Mutating a minibinder against Lipoprotein-28

Target, Lipoprotein-28: MAGYSKKIKTVAQIKEGATVAILNDPTNLGRALLLLQKEKLITLKEGKGLLPTALDITDNPRHLQIMELEGAQLPRVLDDPKVDVAIISTTYIQQTGLSPCTTAYLLKIRIRRM

Starting binder: SEFKFFKKYFRSFIRNFKFLLSMEKRMKKKKSLSKKERRRANRFFAEEFEEEREFFKELIREGRKNFPEKDIKELIKEFKRKIKQ

All structures and binding outcomes were computed rather than measured.

1. The first round paired R40K with E52R in the binder's second helix. Arg40 had rested against target Cys101, and Glu52 had formed a salt bridge with target Arg31. Predicted binding was greatly reduced, so the starting design remained the parent. The mutant could not be placed reliably on the target. An arginine facing target Arg31 would probably be repelled, although the two mutations were not separated.

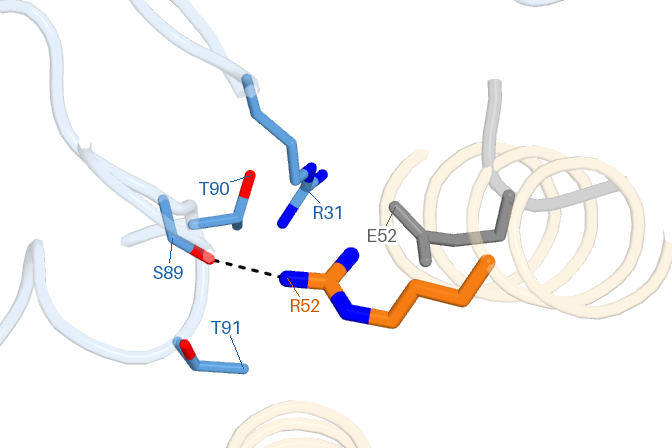
E52R near target Arg31 and Thr90, with the old side chain in gray, the new one in orange and target residues in blue. Dashes in these pictures mark polar contacts in a single prediction; only those that persist from model to model count as bonds in the text.

2. A41L and E48Q came next. Binder Ala41 had touched target Cys101, while Glu48 had hydrogen-bonded to the target's Met1 backbone and Thr90 and paired with its Lys108. Predicted binding was essentially unchanged, and neither mutation was kept. In a shifted pose, Leu41 still met target Cys101 and Gln48 still bonded to target Thr90, suggesting that the charge at position 48 was dispensable here.

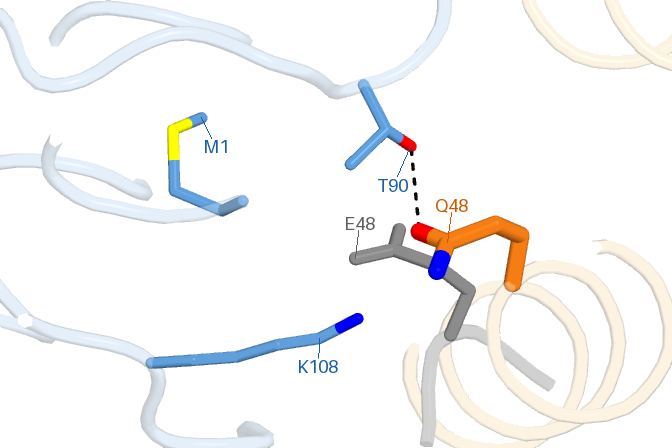
E48Q with target Met1, Thr90 and Lys108.

3. E52L replaced the binder glutamate that paired with target Arg31. The mutant scored below the parent and was dropped. Leu52 only grazed the arginine, and new contacts elsewhere, including a hydrogen bond from binder Asn16 to target Thr91, did not compensate. The missing salt bridge was the likely cost.

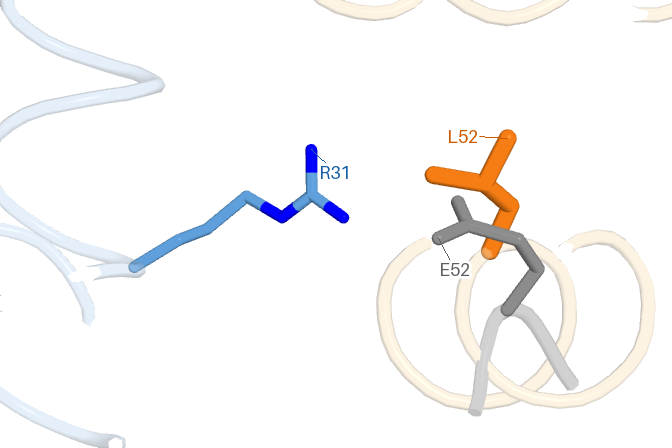
E52L beside target Arg31.

4. E51G was combined with E52F. Binder Glu51 had engaged the target's Met1 backbone and Lys108, and Glu52 its Arg31. A large predicted loss left the parent in place. No dependable pose emerged. Removing both acids from this basic patch probably hurt, and glycine may also have loosened the helix.

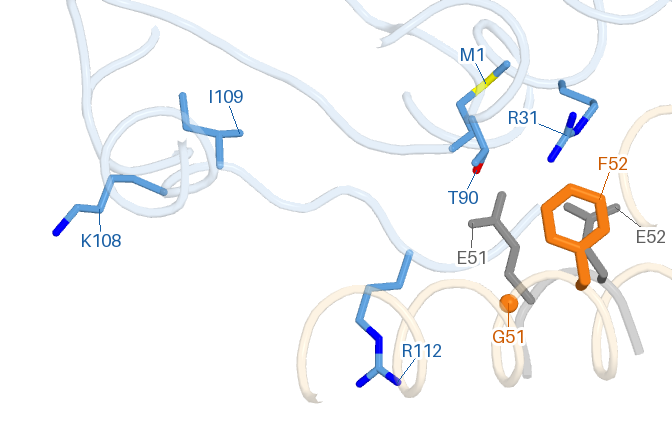
E51G and E52F with target Met1, Arg31 and Lys108.

5. E51G was tried with F55I, altering the binder's link to target Met1 and Lys108 and the ring that lay against target Arg31 and Leu50. The pair underperformed in silico and was discarded. Gly51 made no lasting contact, and Ile55 scarcely reached target Arg31. Both replacements were plausibly too short for their sites.

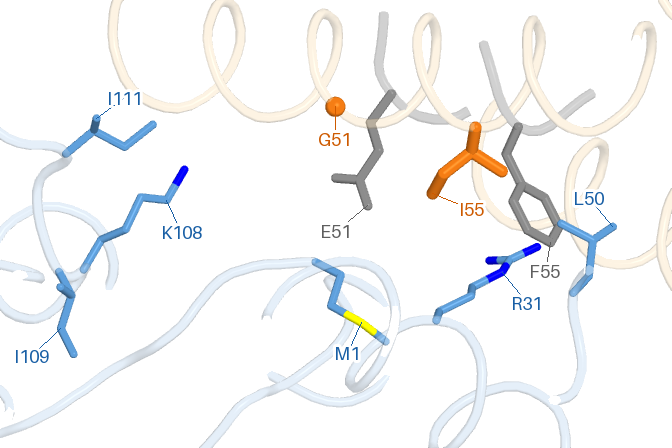
E51G and F55I with target Met1, Arg31, Leu50 and Lys108.

6. F55Y added a hydroxyl to the binder ring that touched target Arg31 and Leu50. Predicted binding was improved, and this design became the parent. Tyr55 lay against target Arg31, and binder Arg40 and Arg43 gained contacts with target Tyr105, while some hydrogen bonds elsewhere disappeared. The hydroxyl had no evident partner, so the contacts did not clearly explain the gain.

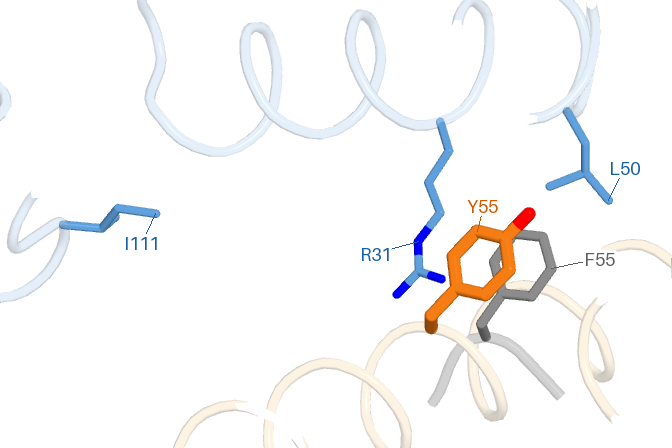
F55Y with target Arg31, Leu50 and Ile111.

7. This round combined E37K, E47R and E48L. Binder Glu37 had touched target Thr102, Glu47 had paired with target Lys108 and Arg110, and Glu48 had engaged target Met1, Thr90 and Lys108. The design scored far below the parent and was dropped. Its placement was uncertain, but trading acids for basic and nonpolar residues probably clashed with the target's nearby positive charges.

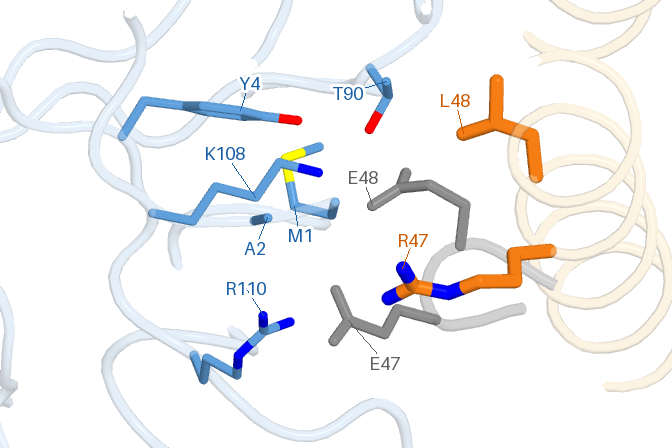
E48L and E47R with target Met1, Thr90, Lys108 and Arg110.

8. F5Y and Y9V altered the binder's first helix. Phe5 had touched target Leu51; Tyr9 had touched target Thr27, Leu50 and Leu51 and bonded to the Leu50 backbone. The pair outperformed the parent in silico and was carried forward. The binder shifted, setting Tyr5 against target Pro26, Leu51 and Thr53. Val9 met target Pro26 and Leu51, its backbone bonding to Thr27, and binder Ser12 gained a hydrogen bond to target Asp25. The smaller valine may have let the helix settle closer, though neither mutation was tested alone.

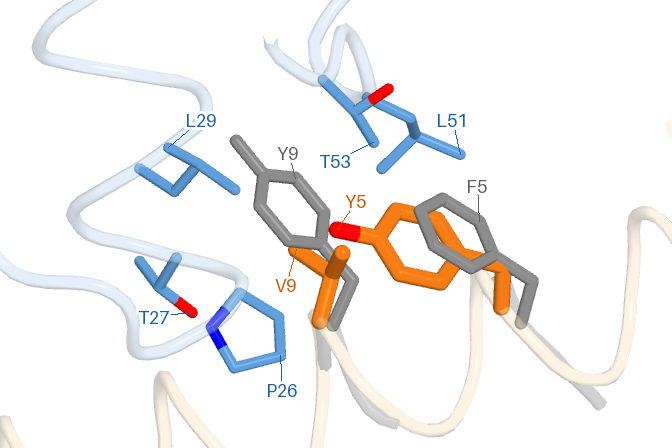
Y9V and F5Y near target Pro26, Thr27, Leu51 and Thr53, with the old binder laid onto the new pose.

9. N16L replaced a binder asparagine that now hydrogen-bonded to target Asp25 and Tyr92. The mutant was predicted to bind much more weakly and was not kept. Leu16 found no stable partner, the pose moved, and binder Ser12 lost contacts with target Pro26 and Thr27. This site appeared to need the amide's hydrogen bonds, which leucine could not supply despite its similar size.

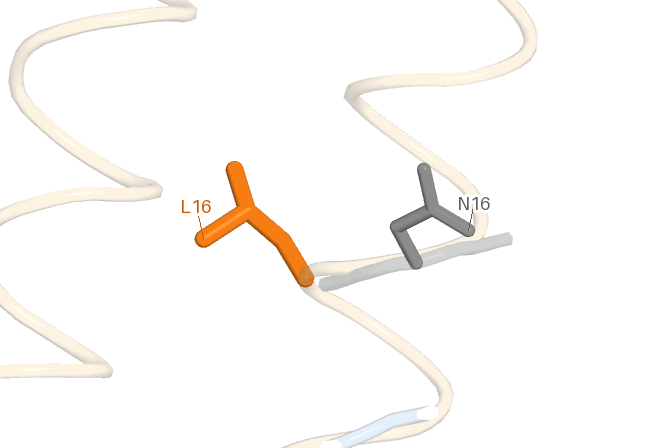
N16L, with the old binder superimposed on the new pose.

10. E54D shortened a binder glutamate that only brushed target Arg113. It scored about level with the parent, which was retained. Asp54 made no persistent contact, consistent with a peripheral position that contributed little.

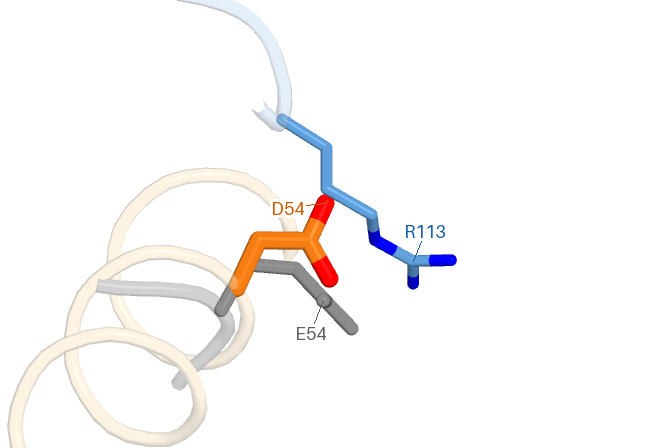
E54D beside target Arg113.

11. E51D was paired with E58V. Binder Glu51 had bonded to the target's Met1 backbone and formed a salt bridge with its Arg31, while Glu58 had skimmed target Leu50. Predicted binding fell sharply, and the parent stayed. Both new residues made only glancing contacts, and the shifted binder lost the packing of Tyr5 and Phe6 against target Leu51. Aspartate may have lacked the necessary reach, although valine, a poor helix former, could also have contributed.

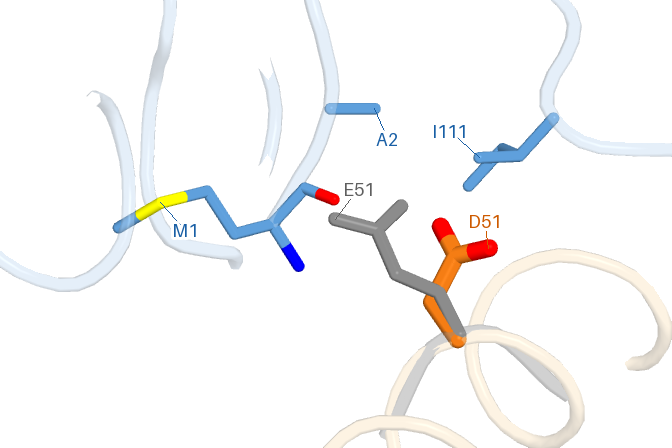
E51D near target Met1, Ala2 and Ile111, with the old binder overlaid on the new pose.

12. N16I, E37N and Y55E were made together. Binder Asn16 had bonded to target Asp25 and Tyr92, Glu37 had grazed target Thr102, and Tyr55 had covered target Thr27, Arg31 and Leu50. The trio underperformed heavily in silico and was discarded. No reliable complex was obtained; losing both the amide and the ring was a plausible cause.

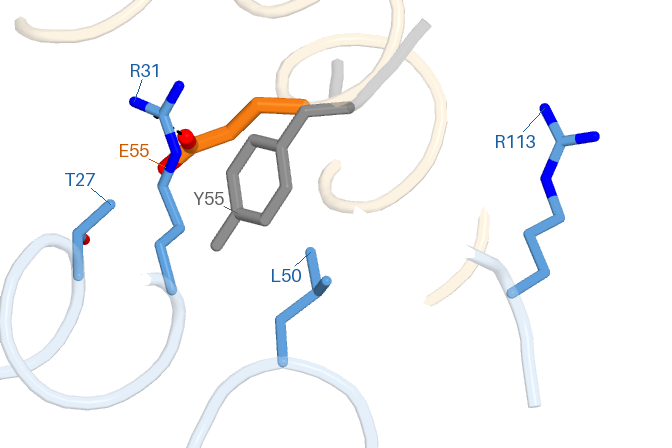
Y55E with target Thr27, Arg31 and Leu50.

13. E52D shortened a binder acid paired with target Arg31. Predicted binding was about the same, so the parent kept Glu52. Asp52 preserved the salt bridge. Set beside the loss with leucine in round 3, this suggested that charge mattered more than length here.

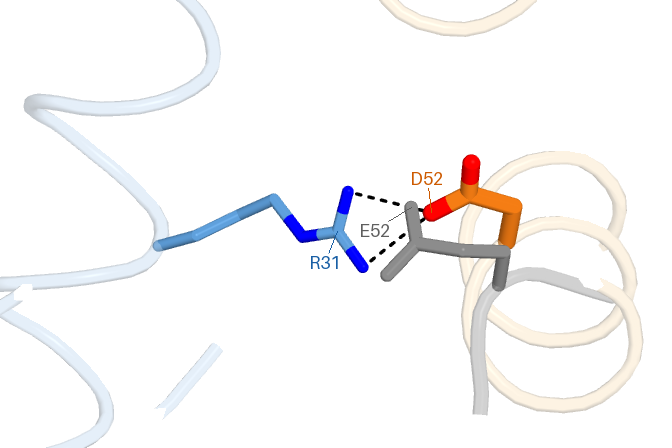
E52D beside target Arg31.

14. E48Q, Y55F and E62F followed. Binder Glu48 had touched target Thr90, and Tyr55 target Thr27, Arg31 and Leu50. Binder Glu62 had lain along target Gly49 and Leu50, bonding to the latter's backbone. The result was a predicted loss, and none was kept. Gln48 and Phe55 retained their positions' partners, while Phe62 met target Lys48, Gly49 and Leu51 without the hydrogen bond. Losing that bond or the tyrosine hydroxyl could have been responsible.

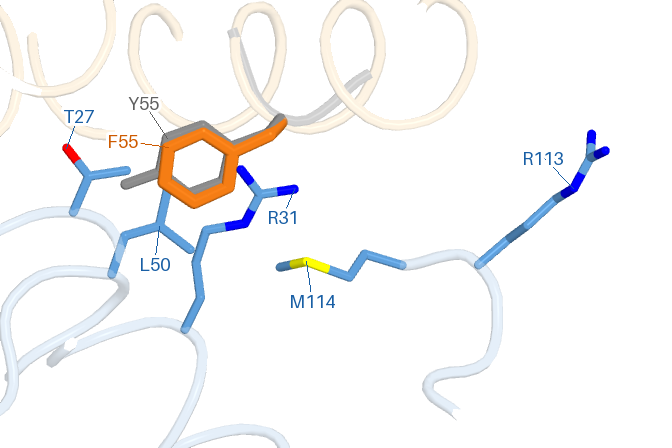
Y55F with target Thr27, Arg31 and Leu50.

15. This round introduced V9I, E37R and Y55I. Binder Val9 had contacted target Pro26, Thr27 and Leu51, Glu37 had brushed target Thr102, and Tyr55 had spanned target Thr27, Arg31 and Leu50. The mutant scored far below the parent and was set aside. It had no trustworthy pose to inspect. As in round 5, isoleucine may have been a poor substitute for the ring, but its effect was not isolated.

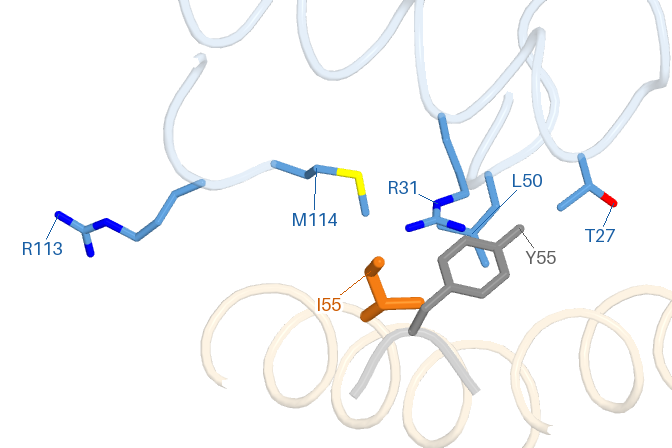
Y55I with target Thr27, Arg31 and Leu50.

16. L21Q, M23K and F44Q spanned both binder helices. Leu21 had made no regular target contact, Met23 had touched target Thr91 and Pro100, and Phe44 target Thr90 and Pro100. The design was predicted to bind more tightly and became the parent. Lys23 hydrogen-bonded to the backbone of target Thr91, Gln44 hardly reached target Thr90, and Gln21 stayed off the interface. The new bond may have outweighed the lost packing, but no single mutation could be credited.

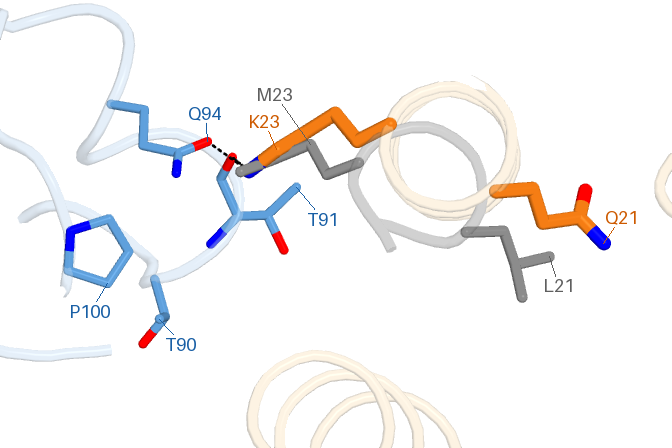
M23K and L21Q with target Thr90, Thr91, Gln94 and Pro100.

17. L20N, Y55Q and E62I were combined. Binder Leu20 had touched target Thr91, Tyr55 target Thr27, Arg31 and Leu50, and Glu62 target Gly49 and Leu50. Predicted binding was greatly reduced, and the parent stood. Asn20 and Gln55 kept those partners, Gln55 even bonding to the target's Thr27 backbone, but Ile62 merely grazed target Leu51. The pose shifted, pulling binder Tyr5 and Phe6 off that leucine, which possibly cost more than the new bond returned.

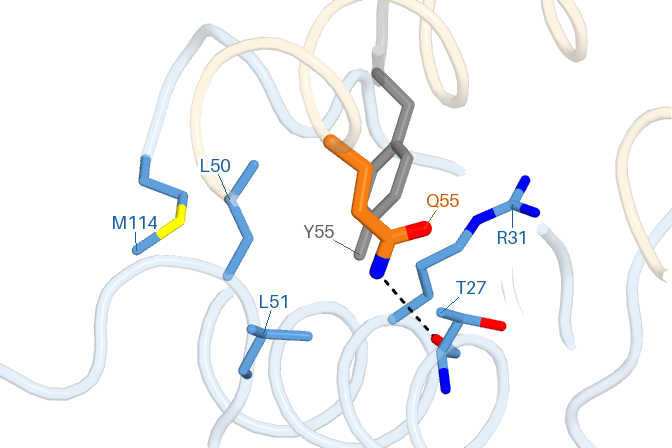
Y55Q with target Thr27, Arg31, Leu50 and Leu51.

18. S12L was paired with E48Y. Binder Ser12 had hydrogen-bonded to target Asp25 and Thr27 and touched Pro26 between them; Glu48 had rested on target Thr90. The predicted loss was large, and both were dropped. Leu12 touched only target Asp25, Tyr48 met target Thr90 and Gln94, and the displaced binder lost its Val9 backbone bond to target Thr27. Added bulk and the loss of serine's hydroxyl probably unseated the first helix.

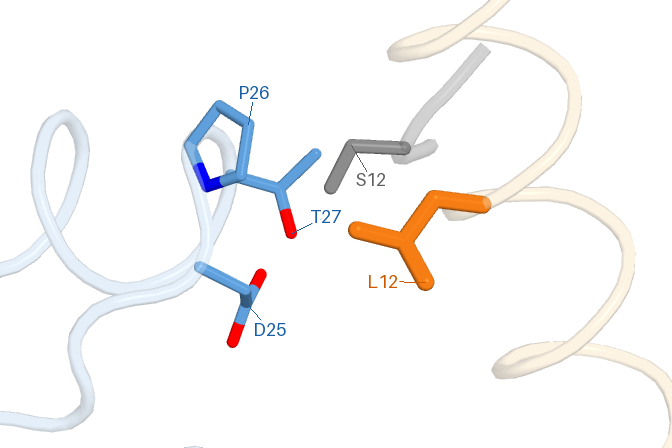
S12L with target Asp25, Pro26 and Thr27.

The best design overall came from round 16. It carried F5Y, Y9V, L21Q, M23K, F44Q and F55Y, scored far above the start in silico, and had a confidently modelled interface.

Final binder: SEFKYFKKVFRSFIRNFKFLQSKEKRMKKKKSLSKKERRRANRQFAEEFEEEREYFKELIREGRKNFPEKDIKELIKEFKRKIKQ

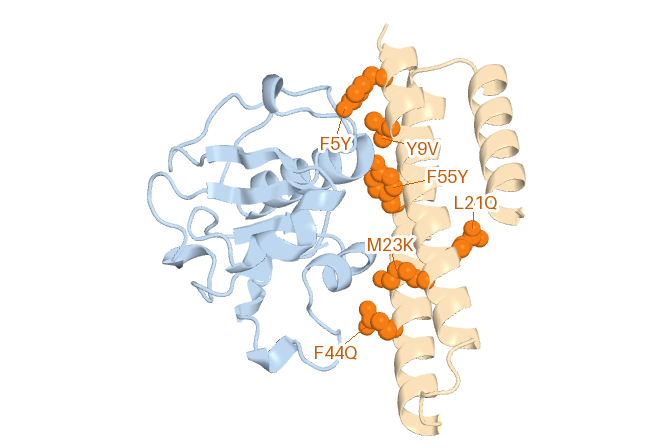
The final complex, with the target in pale blue, the binder in pale orange and side chains that differ from the start as orange spheres.

On the binder's first helix, the predictions favored Tyr5 together with a compact Val9 against target Pro26 and Leu51, with binder Phe6 also covering that leucine. They favored small hydrogen-bonding side chains at 12 and 16, facing target Asp25, Thr27 and Tyr92, with the clearest evidence for Asn16. Binder Phe19 and Leu20 supplied nonpolar packing on target Thr91, whose backbone accepted a hydrogen bond from binder Lys23.

On the second helix, the predictions favored acids facing target Arg31: glutamate at 51, and glutamate or aspartate at 52. They preferred an aromatic ring at 55, especially tyrosine, over target Thr27, Arg31 and Leu50, with binder Leu59 and Glu62 also holding that leucine. Changes to avoid, most of them seen only in combination, were nonpolar residues at 12, 16, 52 or 62, shorter residues at 51, loss of the ring at 55, and positive charges in place of acids facing the target's basic residues.